Substitutions in a minibinder directed at UPF0102 protein FP828_01790

The target was the bacterial UPF0102 protein FP828_01790, and the binder was an 80-residue minibinder. The site comprised a helical face of the target, a nearby strand and the surrounding loops. All structures were predicted, and every binding outcome was computed from them rather than measured.

Target sequence: MVSEKRISGNLAEDKACSFLEEQGFKIICRNFAVRLGEIDIIAADGEELCFIEVKSSKGGFLPPELKVNKIKQRKIIKTASIYMGKEGKSFNSFRFDVIAFDRGEIRYYRDAFTADI

Starting binder sequence: MLEEAIEEFVETSRKLMEALGIEKAFYGIVANMALQRLRRALEKAGVSKEEVKKIIDLAREAFAKFLKEVNKEIEEEEEQ

Predicted complex (target, then binder):
Amino acid sequence: MVSEKRISGNLAEDKACSFLEEQGFKIICRNFAVRLGEIDIIAADGEELCFIEVKSSKGGFLPPELKVNKIKQRKIIKTASIYMGKEGKSFNSFRFDVIAFDRGEIRYYRDAFTADI
Amino acid sequence: MLEEAIEEFVETSRKLMEALGIEKAFYGIVANMALQRLRRALEKAGVSKEEVKKIIDLAREAFAKFLKEVNKEIEEEEEQ
Repeated sequence: MVSEKRISGNLAEDKACSFLEEQGFKIICRNFAVRLGEIDIIAADGEELCFIEVKSSKGGFLPPELKVNKIKQRKIIKTASIYMGKEGKSFNSFRFDVIAFDRGEIRYYRDAFTADI
Repeated sequence: MLEEAIEEFVETSRKLMEALGIEKAFYGIVANMALQRLRRALEKAGVSKEEVKKIIDLAREAFAKFLKEVNKEIEEEEEQ
């Protein structure tokens, strides 16, 4: 039996992947991690490579997706940078997205932030 | 030759990243931005989709060799 506390985070990612697949995305990788950081979902939207952060409300009504703070953004960007150095597949572009769950509703924010370097 | 031009593009990109003091952990992002700019330039010049893909794939492979070395350096620095 799996601990009930660990299941909630995995369920949000599962739902996010299902939502993306319904929109025509191809899921490439989940929970890609290096010492510098972690990316929840890496997916292809046609010829565009998407690095996607999944956020869920834990008890507030404020949208959790409103901000991925600057420290988290830099970690995601560095992790994506390392991923792209290993990936041999051709993509025309890349972007950083956020999927947020707020009171059972899924909200998808395309281009939620950009690499500021 | 095309391959020589690609190697020069990648080497110039590497030297620029070093000269600008860009943190090594961002080199992959910068390399990919360079590839996107190259793709747009080739498309604007009227190069066929097939040939653009071939050129970009070659450039990506050349960047990949360089980026693998950079990633090793990052890991070594983290171990101290």

Binder helix 2 formed the center of the starting interface. Its F26 lay against target R74, I77, K78 and I117, and its I29 against I77, S81, M84, F94 and I117. Binder A25, G28 and I29 made backbone hydrogen bonds to target S81, while binder N32, M33 and Q36 reached the target strand at F94. Binder E23, in a loop, formed salt bridges with target R74 and K78, and helix 3 added contacts through R60, L67, N71 and E78. Each mutant was built from and compared with the incumbent, the best design up to that point.

1. The substitutions were Q to M at position 36, R to K at position 39 and R to F at position 60, and predicted binding worsened. M36 kept the contacts with target S93 and F94, but K39 lost the hydrogen bond to target N92. F60 added contact with target K89 while giving up the hydrogen bond to S90. The lost polar interactions may explain the decline, although no substitution was tested separately.

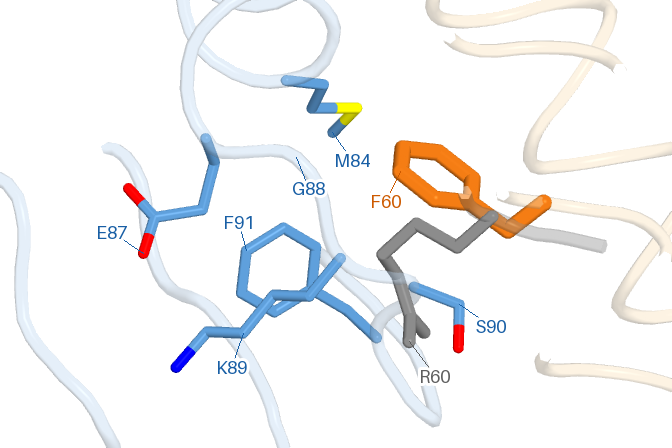
R to F at binder position 60 near target G88, K89 and S90, with the old side chain gray, the new one orange and target residues blue. The close-ups each come from a single predicted structure, whose polar contacts are dashed; the text goes by what most predictions agree on, which may be fewer bonds.

2. The mutant with I to H at position 74 was predicted to lose much of its affinity. Binder I74, on helix 3, had only grazed target L36 and I82, yet the histidine mutant could not be placed reliably on the target. Such slight contacts did not explain so large a loss.

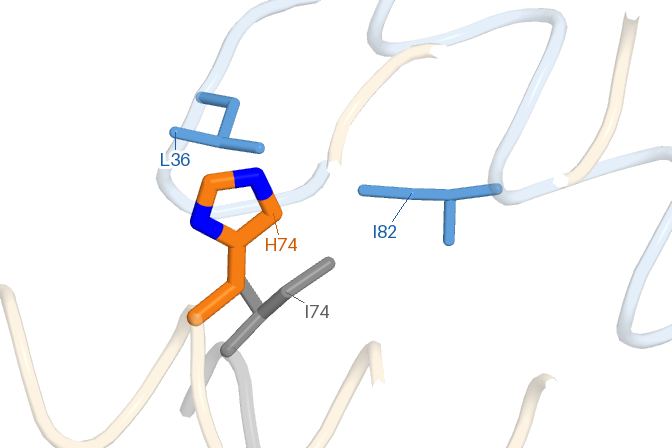
I to H at binder position 74, with target L36 and I82.

3. With I to V at position 29, computed affinity roughly matched that of the incumbent. Valine kept the backbone hydrogen bond to target S81 and the packing against M84, F94 and I117, but no longer reached I77. Binder Q36 also lost contact with target F94, and binder R60 its hydrogen bond to target S90. A smaller branched hydrophobic residue appeared adequate, but it was not adopted.

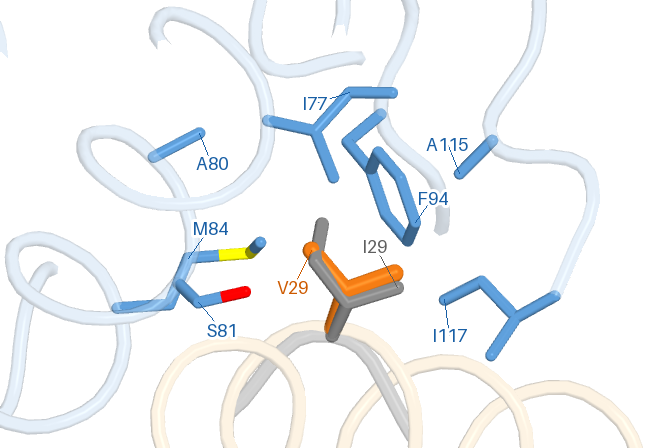
I to V at binder position 29, among target I77, S81, M84, F94 and I117.

4. For F to N at position 26, I to L at position 29 and R to Y at position 60, binding was expected to fall sharply. No dependable bound arrangement emerged. Binder F26 and I29 had both covered target I77 and I117, so a polar asparagine and a differently branched leucine may have disrupted that hydrophobic patch. Their effects could not be separated from that of the tyrosine.

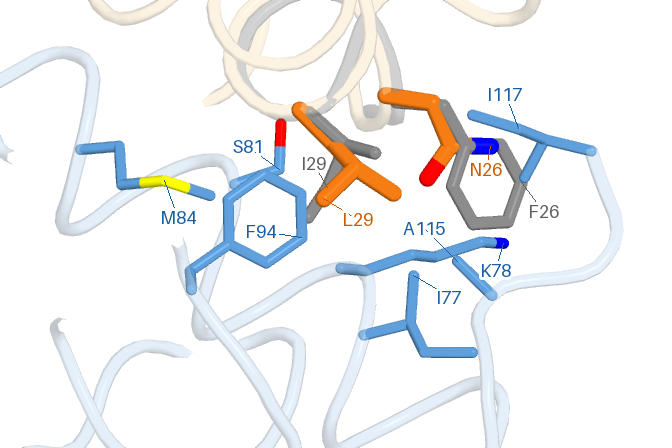
I to L at binder position 29 and F to N at position 26, with target I77, K78, S81, M84 and I117.

5. The predicted verdict on F to G at position 26 was much weaker binding. Glycine removed the ring that had rested on target R74, I77, K78 and I117, and the binder's placement became uncertain. Lost packing was a plausible cause, as was the tendency of glycine to destabilize helices.

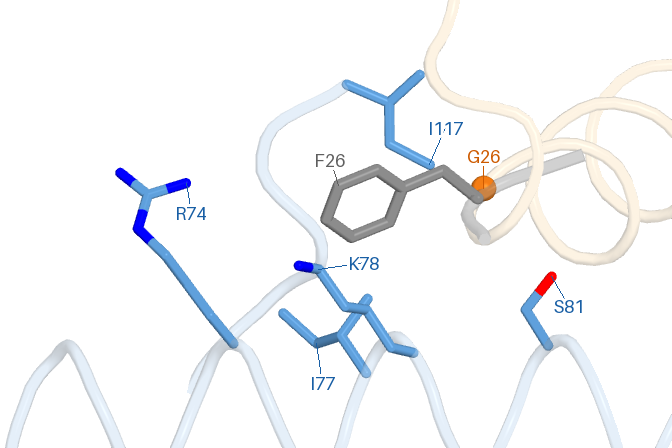
F to G at binder position 26, beside target R74, I77, K78 and I117.

6. The mutant with F to W at position 26 lost a great deal of modelled affinity. Tryptophan preserved aromatic character, but the complex was too uncertain for contacts to be assigned. Its larger ring system may not have fitted the space that phenylalanine occupied between the target helix and I117.

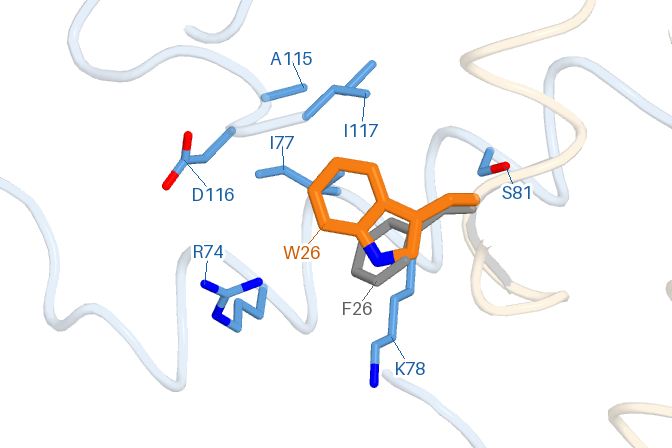
F to W at binder position 26, with target R74, I77, K78, D116 and I117.

7. With E to D at position 78, predicted affinity stayed level with the incumbent. The shorter acidic side chain on helix 3 still touched target R35, and binder I74 gained contact with target L36. Either acid seemed to suit this positively charged neighbor. The starting design remained the incumbent.

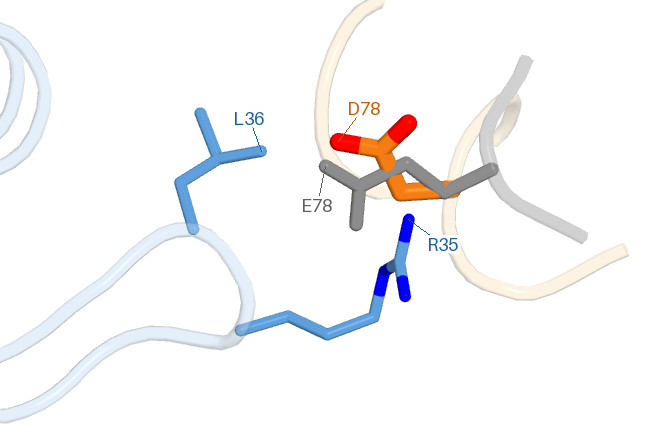
E to D at binder position 78, next to target R35 and L36.

8. For N to F at position 32, binding was expected to rise. Asparagine had touched target M84 and F94, whereas phenylalanine also reached F91, N92 and S93. Binder Q36 traded its packing on target S93 and F94 for a hydrogen bond to the N92 backbone, and binder R60 gained one to the backbone of target G88. The aromatic ring probably covered this partly hydrophobic surface better than the small amide had. This mutant became the incumbent.

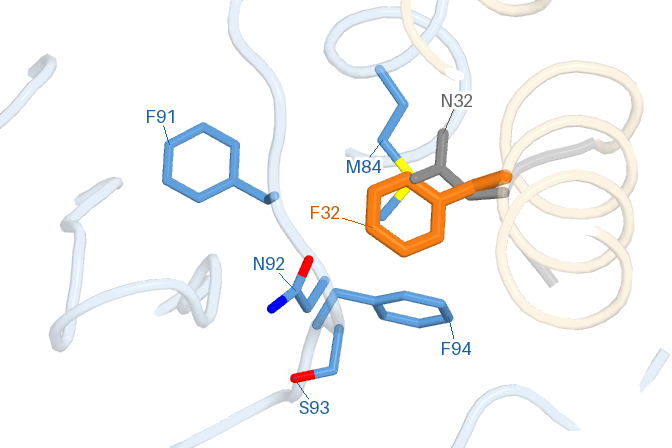
N to F at binder position 32, with target M84, F91, N92, S93 and F94.

9. The substitutions were A to V at position 25, R to W at position 60 and N to F at position 71, and predicted binding improved. V25 kept the contacts of alanine and added target L36 and I82, while F71 extended from target I82 to G85. W60 gave up the hydrogen bonds of arginine and lay against target G85, G88 and K89. Elsewhere, binder F32 reached target G88, binder D57 reached target K89, and binder I29 left target I77. The hydrogen bond from binder Q36 moved to the backbone of target F91. Broader nonpolar packing likely helped, since glycines leave backbone accessible to flat rings, but no single substitution could be credited. All three were carried forward.

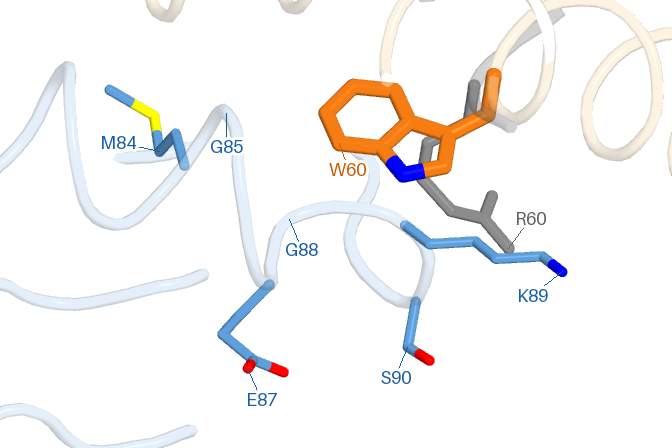
R to W at binder position 60, near target G85, G88, K89 and S90.

10. The mutant with E to L at position 78 suffered a large loss of predicted affinity. Glutamate had contacted target R35 and L36 in the incumbent, and leucine yielded no trustworthy complex. Given the earlier tolerance of aspartate, this suggested that negative charge near target R35 mattered more than side-chain length.

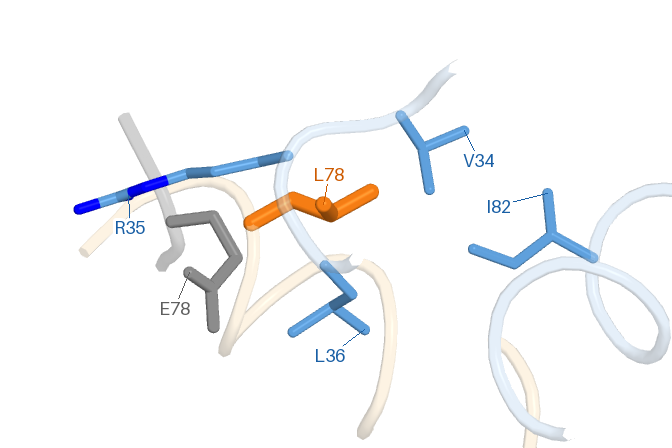
E to L at binder position 78, with target V34, R35, L36 and I82.

11. With F to M at position 26, E to D at position 78 and E to P at position 79, computed affinity was about equal to the incumbent's. M26 retained only target I77 among the ring's partners but made a backbone hydrogen bond to S81, and binder V30 picked up target I117. D78 left target L36 and formed a salt bridge with R35. Position 79, which had only brushed R35, made no consistent contact as proline. Gains and losses may have balanced, and the incumbent was retained.

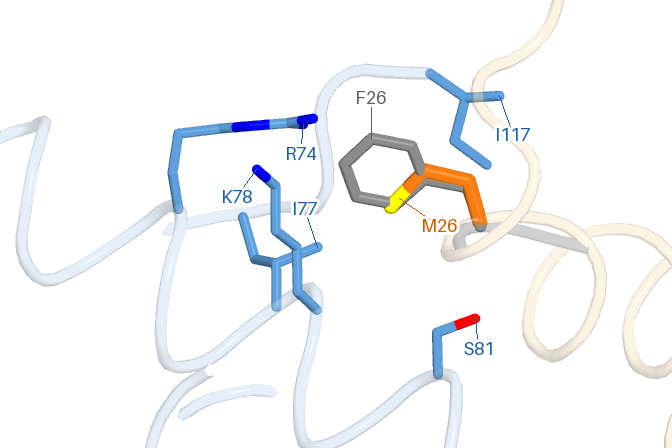
F to M at binder position 26, among target R74, I77, K78, S81 and I117.

12. For F to L at position 26, W to R at position 60 and E to L at position 78, binding was expected to drop steeply. The mutant lacked the rings that had met target I77 and G88, as well as the acid beside target R35, and its bound position was unresolved. Leucine at 78 had caused a large predicted loss alone and could have sufficed here.

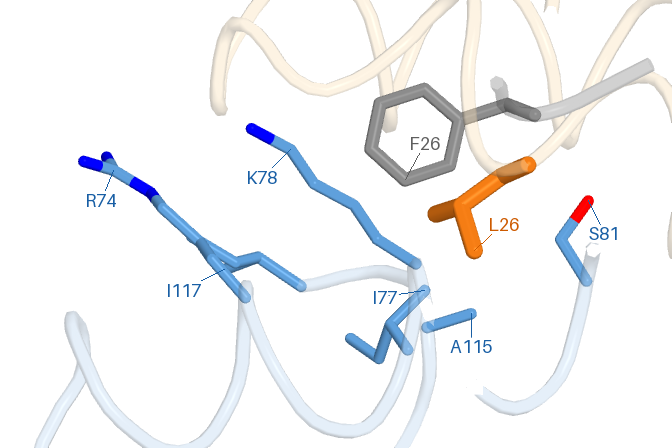
F to L at binder position 26, with target R74, I77, K78, A115 and I117.

13. The predicted verdict on F to L at position 26 alone was steady binding. Leucine kept contact with target I117 but not R74, I77 or K78. A medium-sized hydrophobic residue thus seemed sufficient in this background, which pointed to the other substitutions as the source of the loss in mutant 12. The incumbent kept phenylalanine.

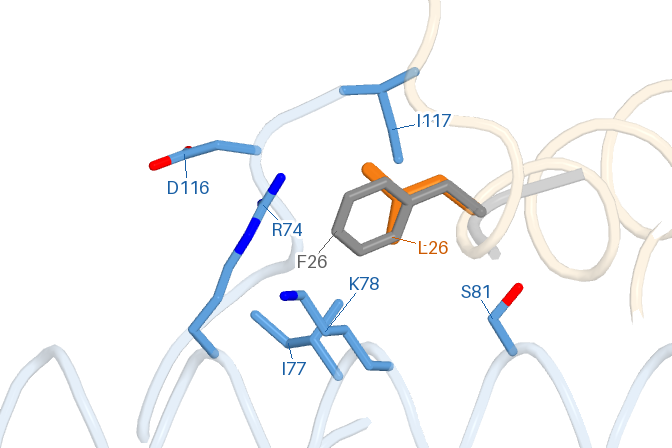
F to L at binder position 26, beside target R74, I77, K78, D116 and I117.

14. The mutant with I to E at position 29, Q to A at position 36 and L to V at position 67 was predicted to lose substantial affinity. Its interface could not be modelled reliably. Placing a charge where isoleucine had met target M84 and I117 was probably costly. However, alanine also removed the amide that had bonded to the target F91 backbone, and valine shortened the side chain facing target G85.

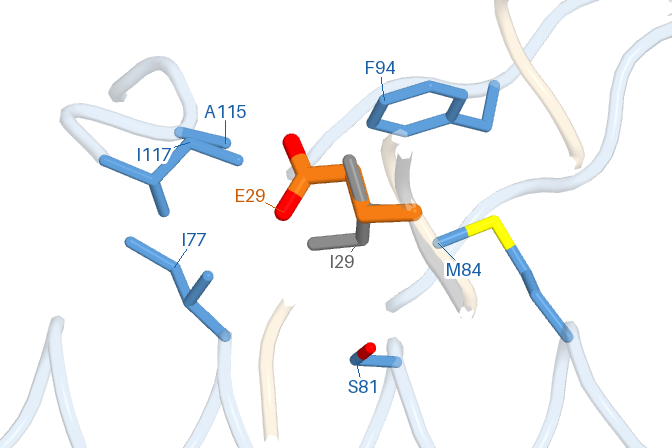
I to E at binder position 29, overlaid on the incumbent's pose, with target I77, S81, M84, F94 and I117.

15. With G to N at position 28, I to E at position 29 and E to D at position 78, computed affinity fell far below the incumbent's. No credible docking arrangement was obtained. Aspartate at 78 had been tolerated before, which implicated helix 2. Glutamate again replaced a hydrophobic contact, and asparagine may have crowded target S81, to which the glycine backbone had bonded. Neither effect was isolated.

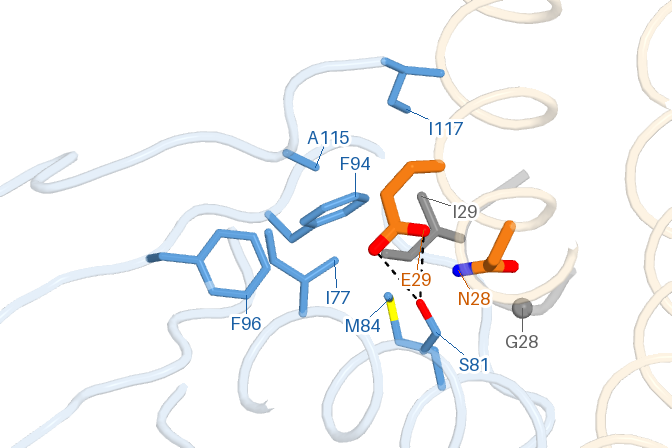
I to E at binder position 29 and G to N at position 28, with target I77, S81, M84, F94 and I117.

16. For V to Y at position 25, F to V at position 26 and W to D at position 60, binding was expected to fall. Y25 gained a hydrogen bond to target R74 and contact with I77 but left L36 and I82. V26 scarcely reached the target, and D60 retained only target K89. The salt bridge to target K78 passed from binder E23 to binder E78, which left target R35. Lost packing probably outweighed the new contacts, and the substitutions were not kept.

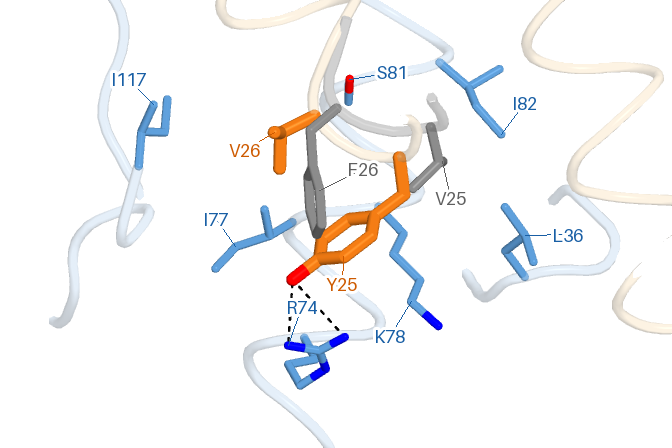
V to Y at binder position 25 and F to V at position 26, with target L36, R74, I77, K78 and I82.

The best design overall was mutant 9, which carried A to V at position 25, N to F at position 32, R to W at position 60 and N to F at position 71. Its interface was modelled with confidence, and its predicted binding was far better than that of the starting design.

Final binder sequence: MLEEAIEEFVETSRKLMEALGIEKVFYGIVAFMALQRLRRALEKAGVSKEEVKKIIDLAWEAFAKFLKEVFKEIEEEEEQ

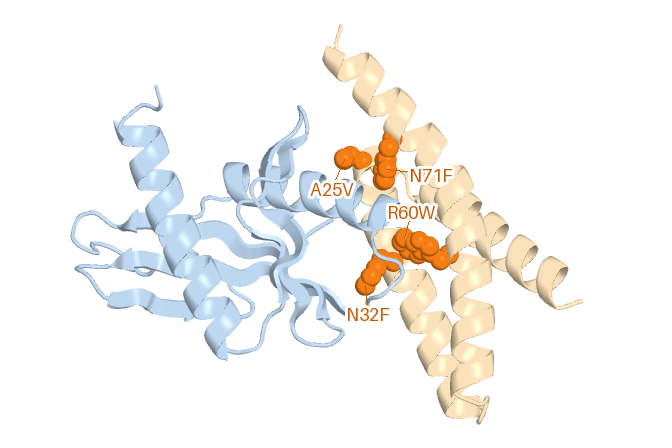
The final complex, with the target pale blue, the binder pale orange and side chains that differ from the start as orange spheres.

Overall, the predictions favored a hydrophobic center with acidic edges. On binder helix 2, they favored phenylalanine at 32 against target M84 and F91 through F94, the only gain traced to a single substitution. Position 29 accepted isoleucine or valine, and position 26 accepted phenylalanine or, in the improved background, leucine or methionine. V25, W60 and F71 were favored as a group, covering target L36, I82, G85 and the loop at G88 and K89. The best model also retained backbone hydrogen bonds to target S81 and placed acids by the target's basic residues: binder E23 at R74 and K78, binder E75 at K86, and binder E78, for which aspartate could stand in, at R35.

The predictions disfavored glycine or tryptophan at binder position 26, leucine at 78, and histidine at 74, even though that position made little contact. They also argued against glutamate at 29, although that evidence came only from combined substitutions.